Mutations in a nanobody directed at flagellar assembly factor FliW

A lone lysine stands out in an otherwise acidic and hydrophobic site on FliW, a flagellar assembly factor from Bacillota. It lies on a strand, between a phenylalanine and a leucine, where the starting nanobody is modelled to dock.

Target sequence: MRMDTKYFGEVDIVSTSIIHFPTGVLGFQQETEFVLLDFPNPSIFQILQSTKSKETAFIVINPYHMYPDYTFKLDESTVQALQLIDESDIMVLSIVTLKEPFKDSTMNLQAPIIINASKLSGKQFVINTNEYMTRAPITISDPLMAKGE

Starting nanobody sequence: QVQLQESGGGLVQAGGSLRLSCAASGRTFSIQRMGWYRQAPGKEREFVATISRRSSTYYADSVKGRFTISRDNAKNTVYLQMNSLKPEDTAVYYCAASTSILVRPLGYPSEAMDYWGQGTQVTVSS

Folding the sequences together gives this model.
Amino acid sequence: MRMDTKYFGEVDIVSTSIIHFPTGVLGFQQETEFVLLDFPNPSIFQILQSTKSKETAFIVINPYHMYPDYTFKLDESTVQALQLIDESDIMVLSIVTLKEPFKDSTMNLQAPIIINASKLSGKQFVINTNEYMTRAPITISDPLMAKGE
Amino acid sequence: QVQLQESGGGLVQAGGSLRLSCAASGRTFSIQRMGWYRQAPGKEREFVATISRRSSTYYADSVKGRFTISRDNAKNTVYLQMNSLKPEDTAVYYCAASTSILVRPLGYPSEAMDYWGQGTQVTVSS
Repeated sequence: MRMDTKYFGEVDIVSTSIIHFPTGVLGFQQETEFVLLDFPNPSIFQILQSTKSKETAFIVINPYHMYPDYTFKLDESTVQALQLIDESDIMVLSIVTLKEPFKDSTMNLQAPIIINASKLSGKQFVINTNEYMTRAPITISDPLMAKGE
Repeated sequence: QVQLQESGGGLVQAGGSLRLSCAASGRTFSIQRMGWYRQAPGKEREFVATISRRSSTYYADSVKGRFTISRDNAKNTVYLQMNSLKPEDTAVYYCAASTSILVRPLGYPSEAMDYWGQGTQVTVSS
């Protein structure tokens, strides 16, 4: 199917790639269907795009690129809600807030996106400790600038 | 509410074998991971082996190749087959289970387990 997206214009998606978020994302609880879009060139960033609203999209990153010791416990209720069988089902993403200049950009380590890749279900999970920042630094070079503009 | 009962411990000569069993009861459908830990006198409890609901296994280096963990979901039972036993394997062996998942990047070191058995003694004589 074709759909309009915030960053990539009109794209073709397959309906079996839609990830269901029964409780949405923080601030967008009514958005319950997303797809994960790759950038045209290789990138550590991806786009979590609503299938219902063109303007609802989040830049996301695998947090283990920046924070290799990132560790948290998913409680029994979350494991059951996401239908997780074991840890191999889990994809972890952090929502990025872009800043100008890019070096001031941040990622949300307190409330990761958890996706069951096998069941295509997702949830934004709030970690119940104060160990992690909502605006954690991104310490890489600006990947959008790396190719010359 | 999960209860764990170990059995199969005992005295064995070096080079021998033992098979430990751990039967789970209560909310067994909530169990994500089961495993074995051991504690020798005067030492801290250490990780031995773990098995996920999908039967994915991980072993401590000290037992790799000698011990095999397995799971019978119909009986809600986990087993530890211990071969080529050494005096250094002498310890109380504890069955453990978790109803949560610890999300981390790599490896499977010790994990906080939610439920523990009472332990079974394994003694390996030289």

Every structure and binding effect here is a computed estimate, presumably reasonable but never measured. Residues are numbered sequentially along each chain.

In the starting complex, the nanobody's CDR3 runs alongside the FliW strand that carries this lysine, K73, and forms backbone hydrogen bonds with its neighbours F72 and L74. Arginines in CDR1 and CDR2 pair with the target's E76, E87, D86 and D89. Each round mutates the current lead, initially this starting design.

Round 1 tests Q32→D/I101→E. Q32 in CDR1 rests against FliW V79, while I101 in CDR3 bonds through its backbone to the target's L74 and nestles among V79, L84, D86, E87 and I90. The variant is predicted to bind far worse and is dropped. It has no reliable docked structure. Both mutations bring negative charge to an acidic surface, and burying a glutamate among hydrophobic residues is probably costly, although their effects are not separated.

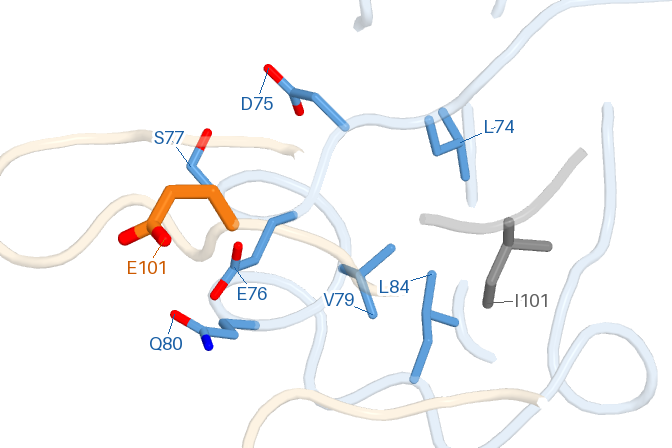
I101→E, overlaid on the earlier pose near FliW L74, V79 and L84, with the old side chain gray, the new one orange and target residues blue. In every panel, a dashed line is a polar contact in that particular model; the discussion ignores those that don't recur across predictions.

Round 2 makes P105→F/E111→D in CDR3. P105 lies against FliW Y64, and E111 has no lasting contact with the target. This pair comes out ahead in the prediction and becomes the current lead. F105 spreads over the target's T71, F72 and K73, while D111 only grazes K73. The nanobody's R104 takes over the Y64 contact and its A112 gains a backbone hydrogen bond to K73, though its S30 loses a hydrogen bond to E76 and its L102 leaves T71. The aromatic ring's broad coverage of the strand is a plausible source of the gain, but neither mutation is tested alone.

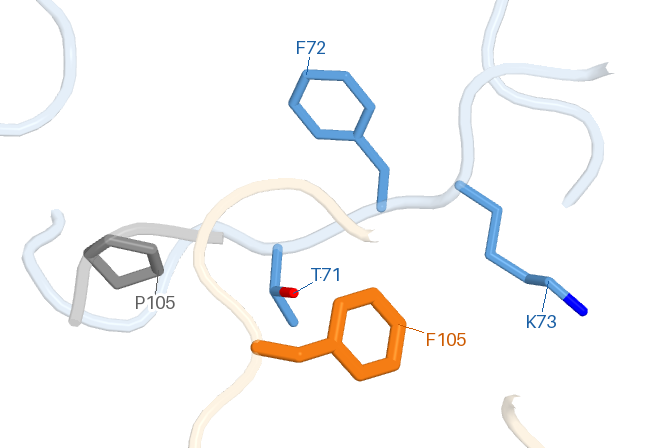
P105→F beside FliW T71, F72 and K73, with the old binder overlaid on the new pose.

In round 3, R53→M/R104→L replaces a CDR2 arginine that leans on FliW I85 and a CDR3 arginine that leans on Y64. Predicted binding is much weaker, and the lead stands. The variant cannot be placed with confidence. Although both arginines meet uncharged partners, their charge may help attract the acidic site, which methionine and leucine cannot do.

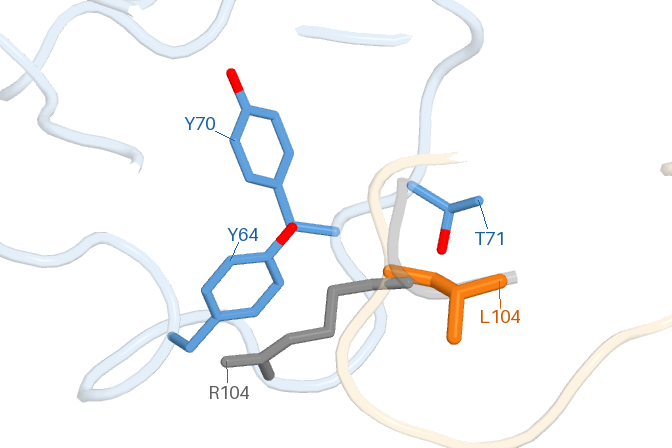
R104→L near FliW Y64, Y70 and T71.

Round 4 combines R33→Y/L102→K. R33 in CDR1 forms a salt bridge with FliW E87, and L102 in CDR3 lies against K73. The combination falls far behind in the prediction and is discarded. No dependable complex emerges. Tyrosine cannot keep the salt bridge, and the new lysine would face a like charge, so either change could be responsible.

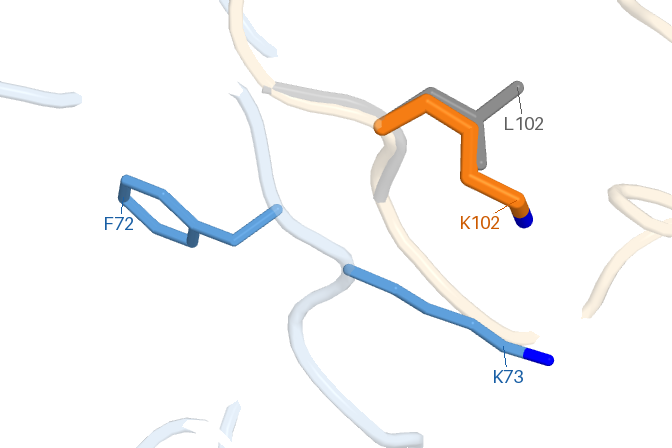
L102→K near FliW F72 and K73.

Round 5 applies L102→K alone, changing only the leucine that touches FliW K73. It too is predicted to bind far more weakly and is not kept. Again the docking is uncertain, so this mutation is damaging even with R33 intact. Leucine probably suits the hydrocarbon stem of K73, whereas a second lysine would repel its charged tip.

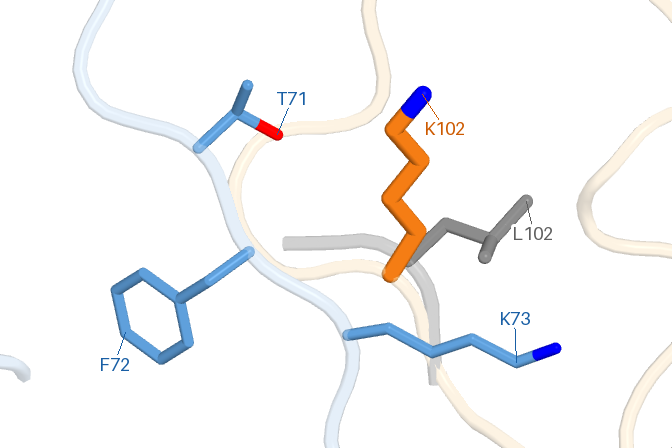
L102→K with FliW T71, F72 and K73.

Round 6 introduces R27→Y/Y108→H. R27 in CDR1 makes a salt bridge to FliW E76, and Y108 in CDR3 just brushes E87. The mutations are predicted to diminish binding, leaving the lead unchanged. Y27 hardly reaches E76, H108 holds no stable contact, and the nanobody's A112 loses its bond to K73. The missing charge pair is a likely contributor.

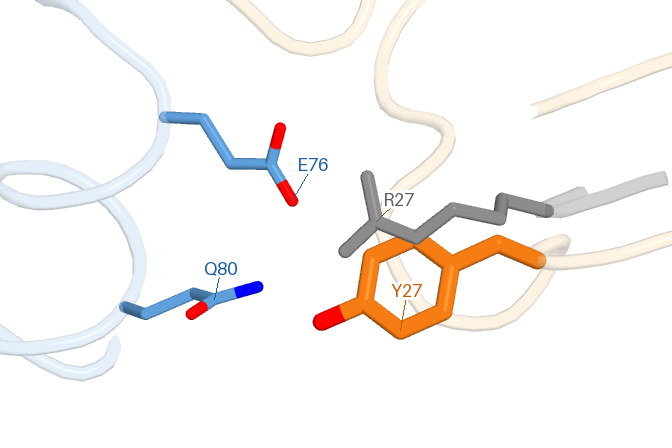
R27→Y near FliW E76 and Q80.

Round 7 tries R27→Q/I101→Y, altering both the arginine paired with FliW E76 and the isoleucine seated among V79, L84 and I90. The prediction puts this variant far behind the lead, and it is set aside. Its position on the target is unresolved. Tyrosine may be too bulky for the isoleucine's pocket, and glutamine lacks the charge to match E76.

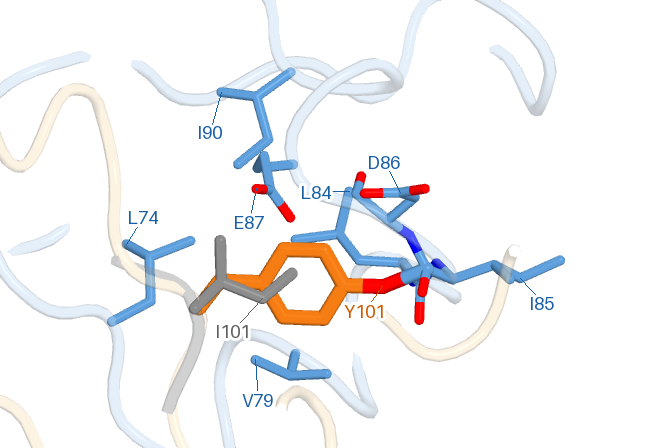
I101→Y among FliW L74, V79, L84, E87 and I90.

Round 8 makes L102→H/A112→N at CDR3 positions that both meet FliW K73, L102 by packing and A112 by a backbone hydrogen bond. The variant is predicted to bind worse and is not retained. H102 still lies against K73, but N112 loses steady contact. The nanobody's I101 also parts from I90, and its F105 from F72, which suggests that the whole loop sits less snugly.

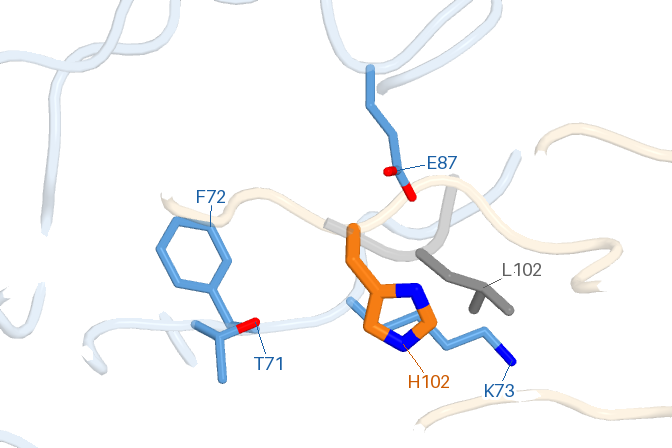
L102→H near FliW T71, F72, K73 and E87.

In round 9 the mutations are S30→K/V103→H. S30 in CDR1 skims FliW E76, while V103 in CDR3 has backbone hydrogen bonds to T71 and F72 and presses against F72 and L74. The result is weaker predicted binding, so the lead holds. K30 forms a salt bridge with E76, but R27 loses its own. H103 keeps the backbone bonds and the F72 contact, hydrogen bonds to the target's Y64, and exchanges L74 for I90 and V92. Elsewhere, the nanobody's R54 gains a hydrogen bond to S88 and its F105 leaves T71. One salt bridge seems merely to replace another, and a polar ring may fit this hydrophobic spot less well than valine.

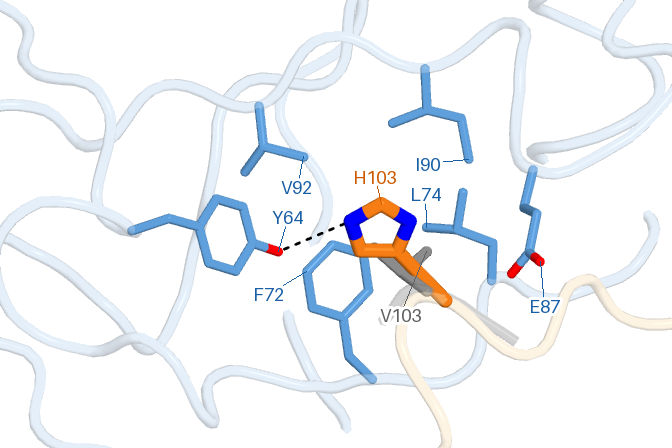
V103→H among FliW Y64, F72, L74, I90 and V92.

Round 10 tests T99→K/L106→V in CDR3, where T99 lightly touches FliW E76 and L106 lightly touches D69. The pair is predicted to bind more tightly and is carried forward as the current lead. K99 still only grazes E76, V106 has no persistent contact, and the salt bridge from the nanobody's D114 to K73 disappears. These contacts do not explain the gain, though longer-range attraction between K99 and the acidic surface might.

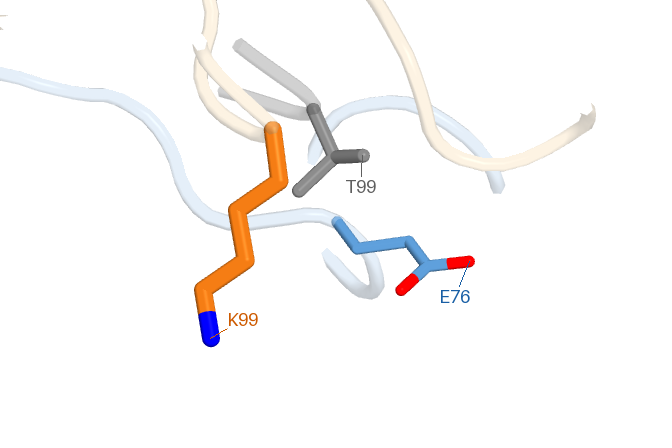
T99→K near FliW E76.

Round 11 makes Y58→E at a CDR2 position with no stable target contact. The mutation is predicted to boost binding and joins the current lead. E58 does not engage FliW either, so the interface offers no evident reason.

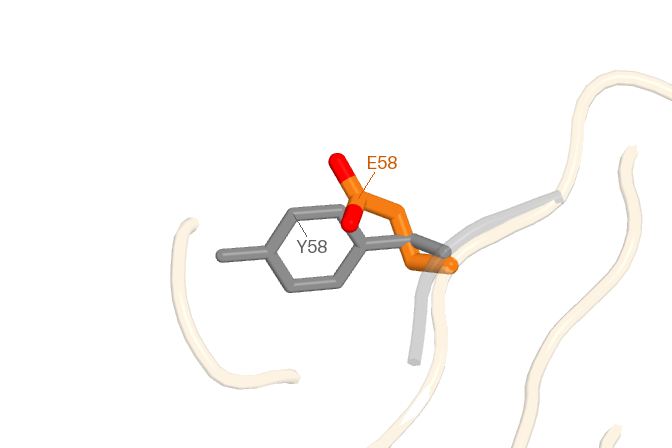
Y58→E, with no FliW residue near enough to be drawn.

Round 12 pairs R54→L/L102→V. R54 in CDR2 lies across FliW I85 and D86 and forms salt bridges with D86 and D89, while L102 rests on K73. The variant is predicted to bind much worse and is dropped. No trustworthy pose results. Leucine cannot pair with the aspartates, and the shorter valine may cover K73 poorly, but their shares of the loss are unknown.

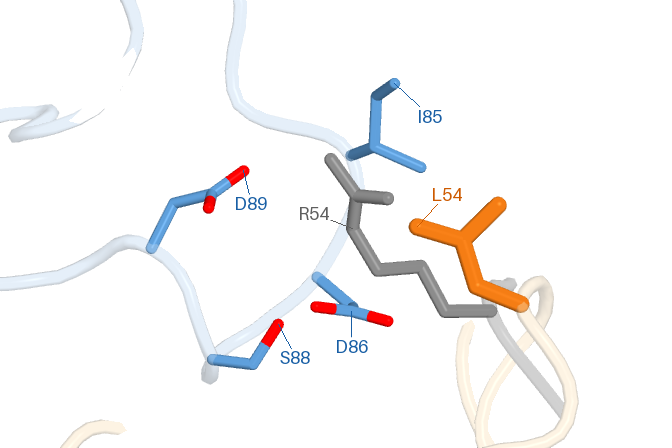
R54→L near FliW I85, D86, S88 and D89.

Round 13 applies K99→T/F105→V, restoring threonine where the lysine grazes FliW E76 and replacing the ring that covers T71, F72 and K73. It comes out behind in the prediction, so K99 and F105 stay. T99 now packs against E76 and hydrogen bonds to it, whereas V105 scarcely reaches T71. The nanobody also gains hydrogen bonds from S30 to E76 and from V103 to T71, and its S100 meets D75. These additions apparently fail to offset the lost ring, the lost charge, or both.

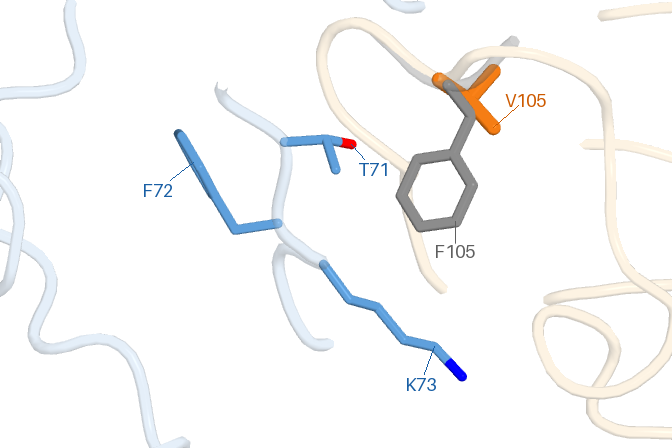
F105→V beside FliW T71, F72 and K73.

Round 14 tests R53→F alone, at the CDR2 arginine resting on FliW I85. The variant is predicted to bind more weakly and is not adopted. F53 keeps the I85 contact, and neighbouring R54 even adds hydrogen bonds to the target's D86 and S88. Since packing survives, the arginine's value probably lies in its charge near the acidic residues.

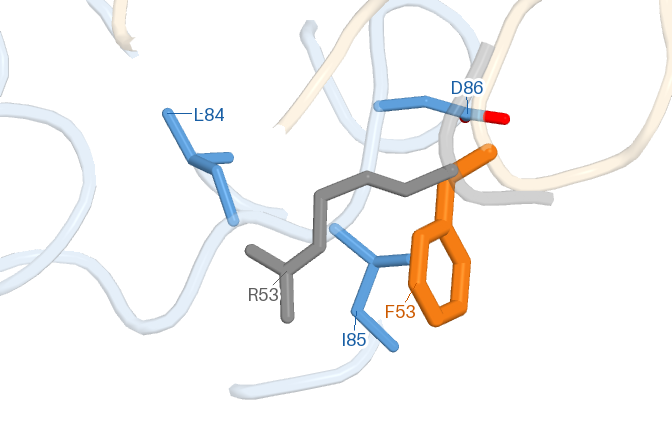
R53→F near FliW L84, I85 and D86.

Round 15 makes I101→K, at the residue that bonds to the backbone of FliW L74 and fills the pocket lined by V79, L84 and I90. This is predicted to diminish binding sharply, and isoleucine stays. The variant finds no convincing placement. Even on an acidic target, burying a positive charge appears costly. Together with the glutamate and tyrosine variants, this points to a pocket suited to a medium-sized aliphatic side chain.

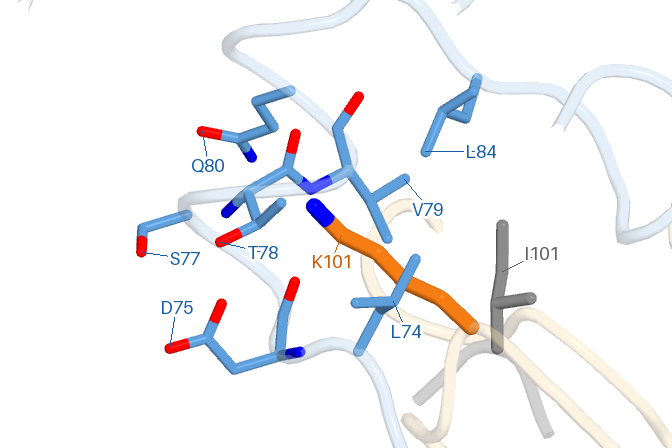
I101→K, overlaid on the earlier pose near FliW L74, V79, Q80 and L84.

Round 16 introduces A112→T at a CDR3 residue that by now only brushes FliW K73. Predicted binding is essentially unchanged, and the lead is retained. T112 touches K73 just as lightly, suggesting room for a slightly larger side chain but little to gain from it.

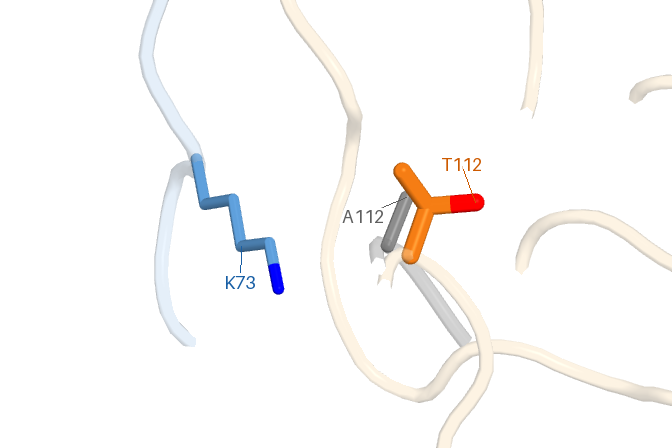
A112→T near FliW K73.

Round 17 combines R33→K/R53→L, changing the CDR1 arginine paired with FliW E87 and the CDR2 arginine on I85. The variant is predicted to bind far worse and is discarded. K33 preserves the salt bridge, but L53 barely reaches I85 and the nanobody's F105 loses K73. New contacts from its Q32 to V79, R54 to S88 and K99 to E76 do not compensate. Lost charge and packing at position 53 may contribute, in line with round 14, though the contacts do not fully explain so large a drop.

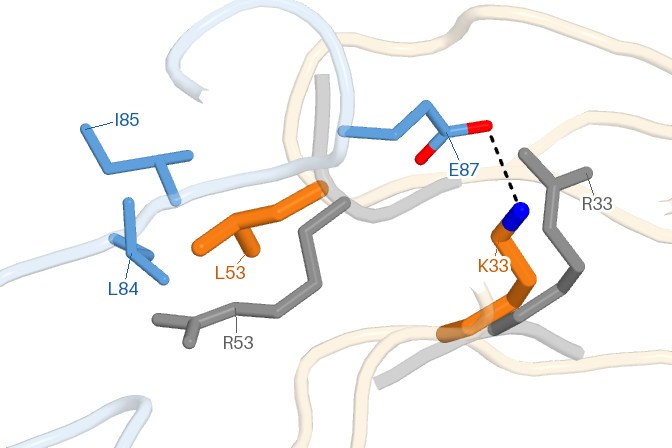
R33→K/R53→L near FliW L84, I85 and E87.

The best design is the lead from round 11, carrying Y58→E/T99→K/P105→F/L106→V/E111→D. It is predicted to bind far better than the start, and its modelled interface is confident.

Final nanobody sequence: QVQLQESGGGLVQAGGSLRLSCAASGRTFSIQRMGWYRQAPGKEREFVATISRRSSTEYADSVKGRFTISRDNAKNTVYLQMNSLKPEDTAVYYCAASKSILVRFVGYPSDAMDYWGQGTQVTVSS

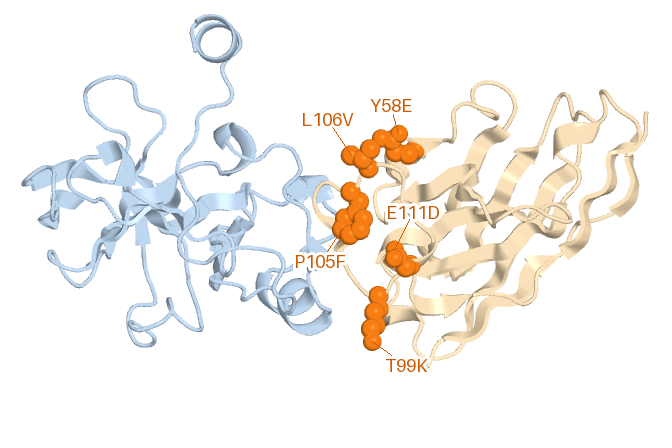
The final complex, with FliW pale blue, the nanobody pale orange and side chains that differ from the start as orange spheres.

The predictions favor a CDR3 that pairs its backbone with FliW F72 and L74 and covers that strand with hydrophobic side chains. On the nanobody, this means isoleucine at 101 for the pocket of V79, L84 and I90, leucine at 102 against K73, valine at 103 against F72 and L74, and probably an aromatic ring at 105 over T71 to K73. Around this core they favor arginines, at 27 for the target's E76, at 33 for E87, at 54 for D86 and D89, at 53 on I85 and at 104 on Y64. Single mutations support the preferences at 53, 101 and 102, along with an unexplained one for glutamate at 58; the rest, including lysine at 99, are inferred from paired changes. The changes to avoid are charge at 101 or 102, bulky polar rings in the hydrophobic core, and neutral replacements for the surrounding arginines, even when new contacts appear elsewhere.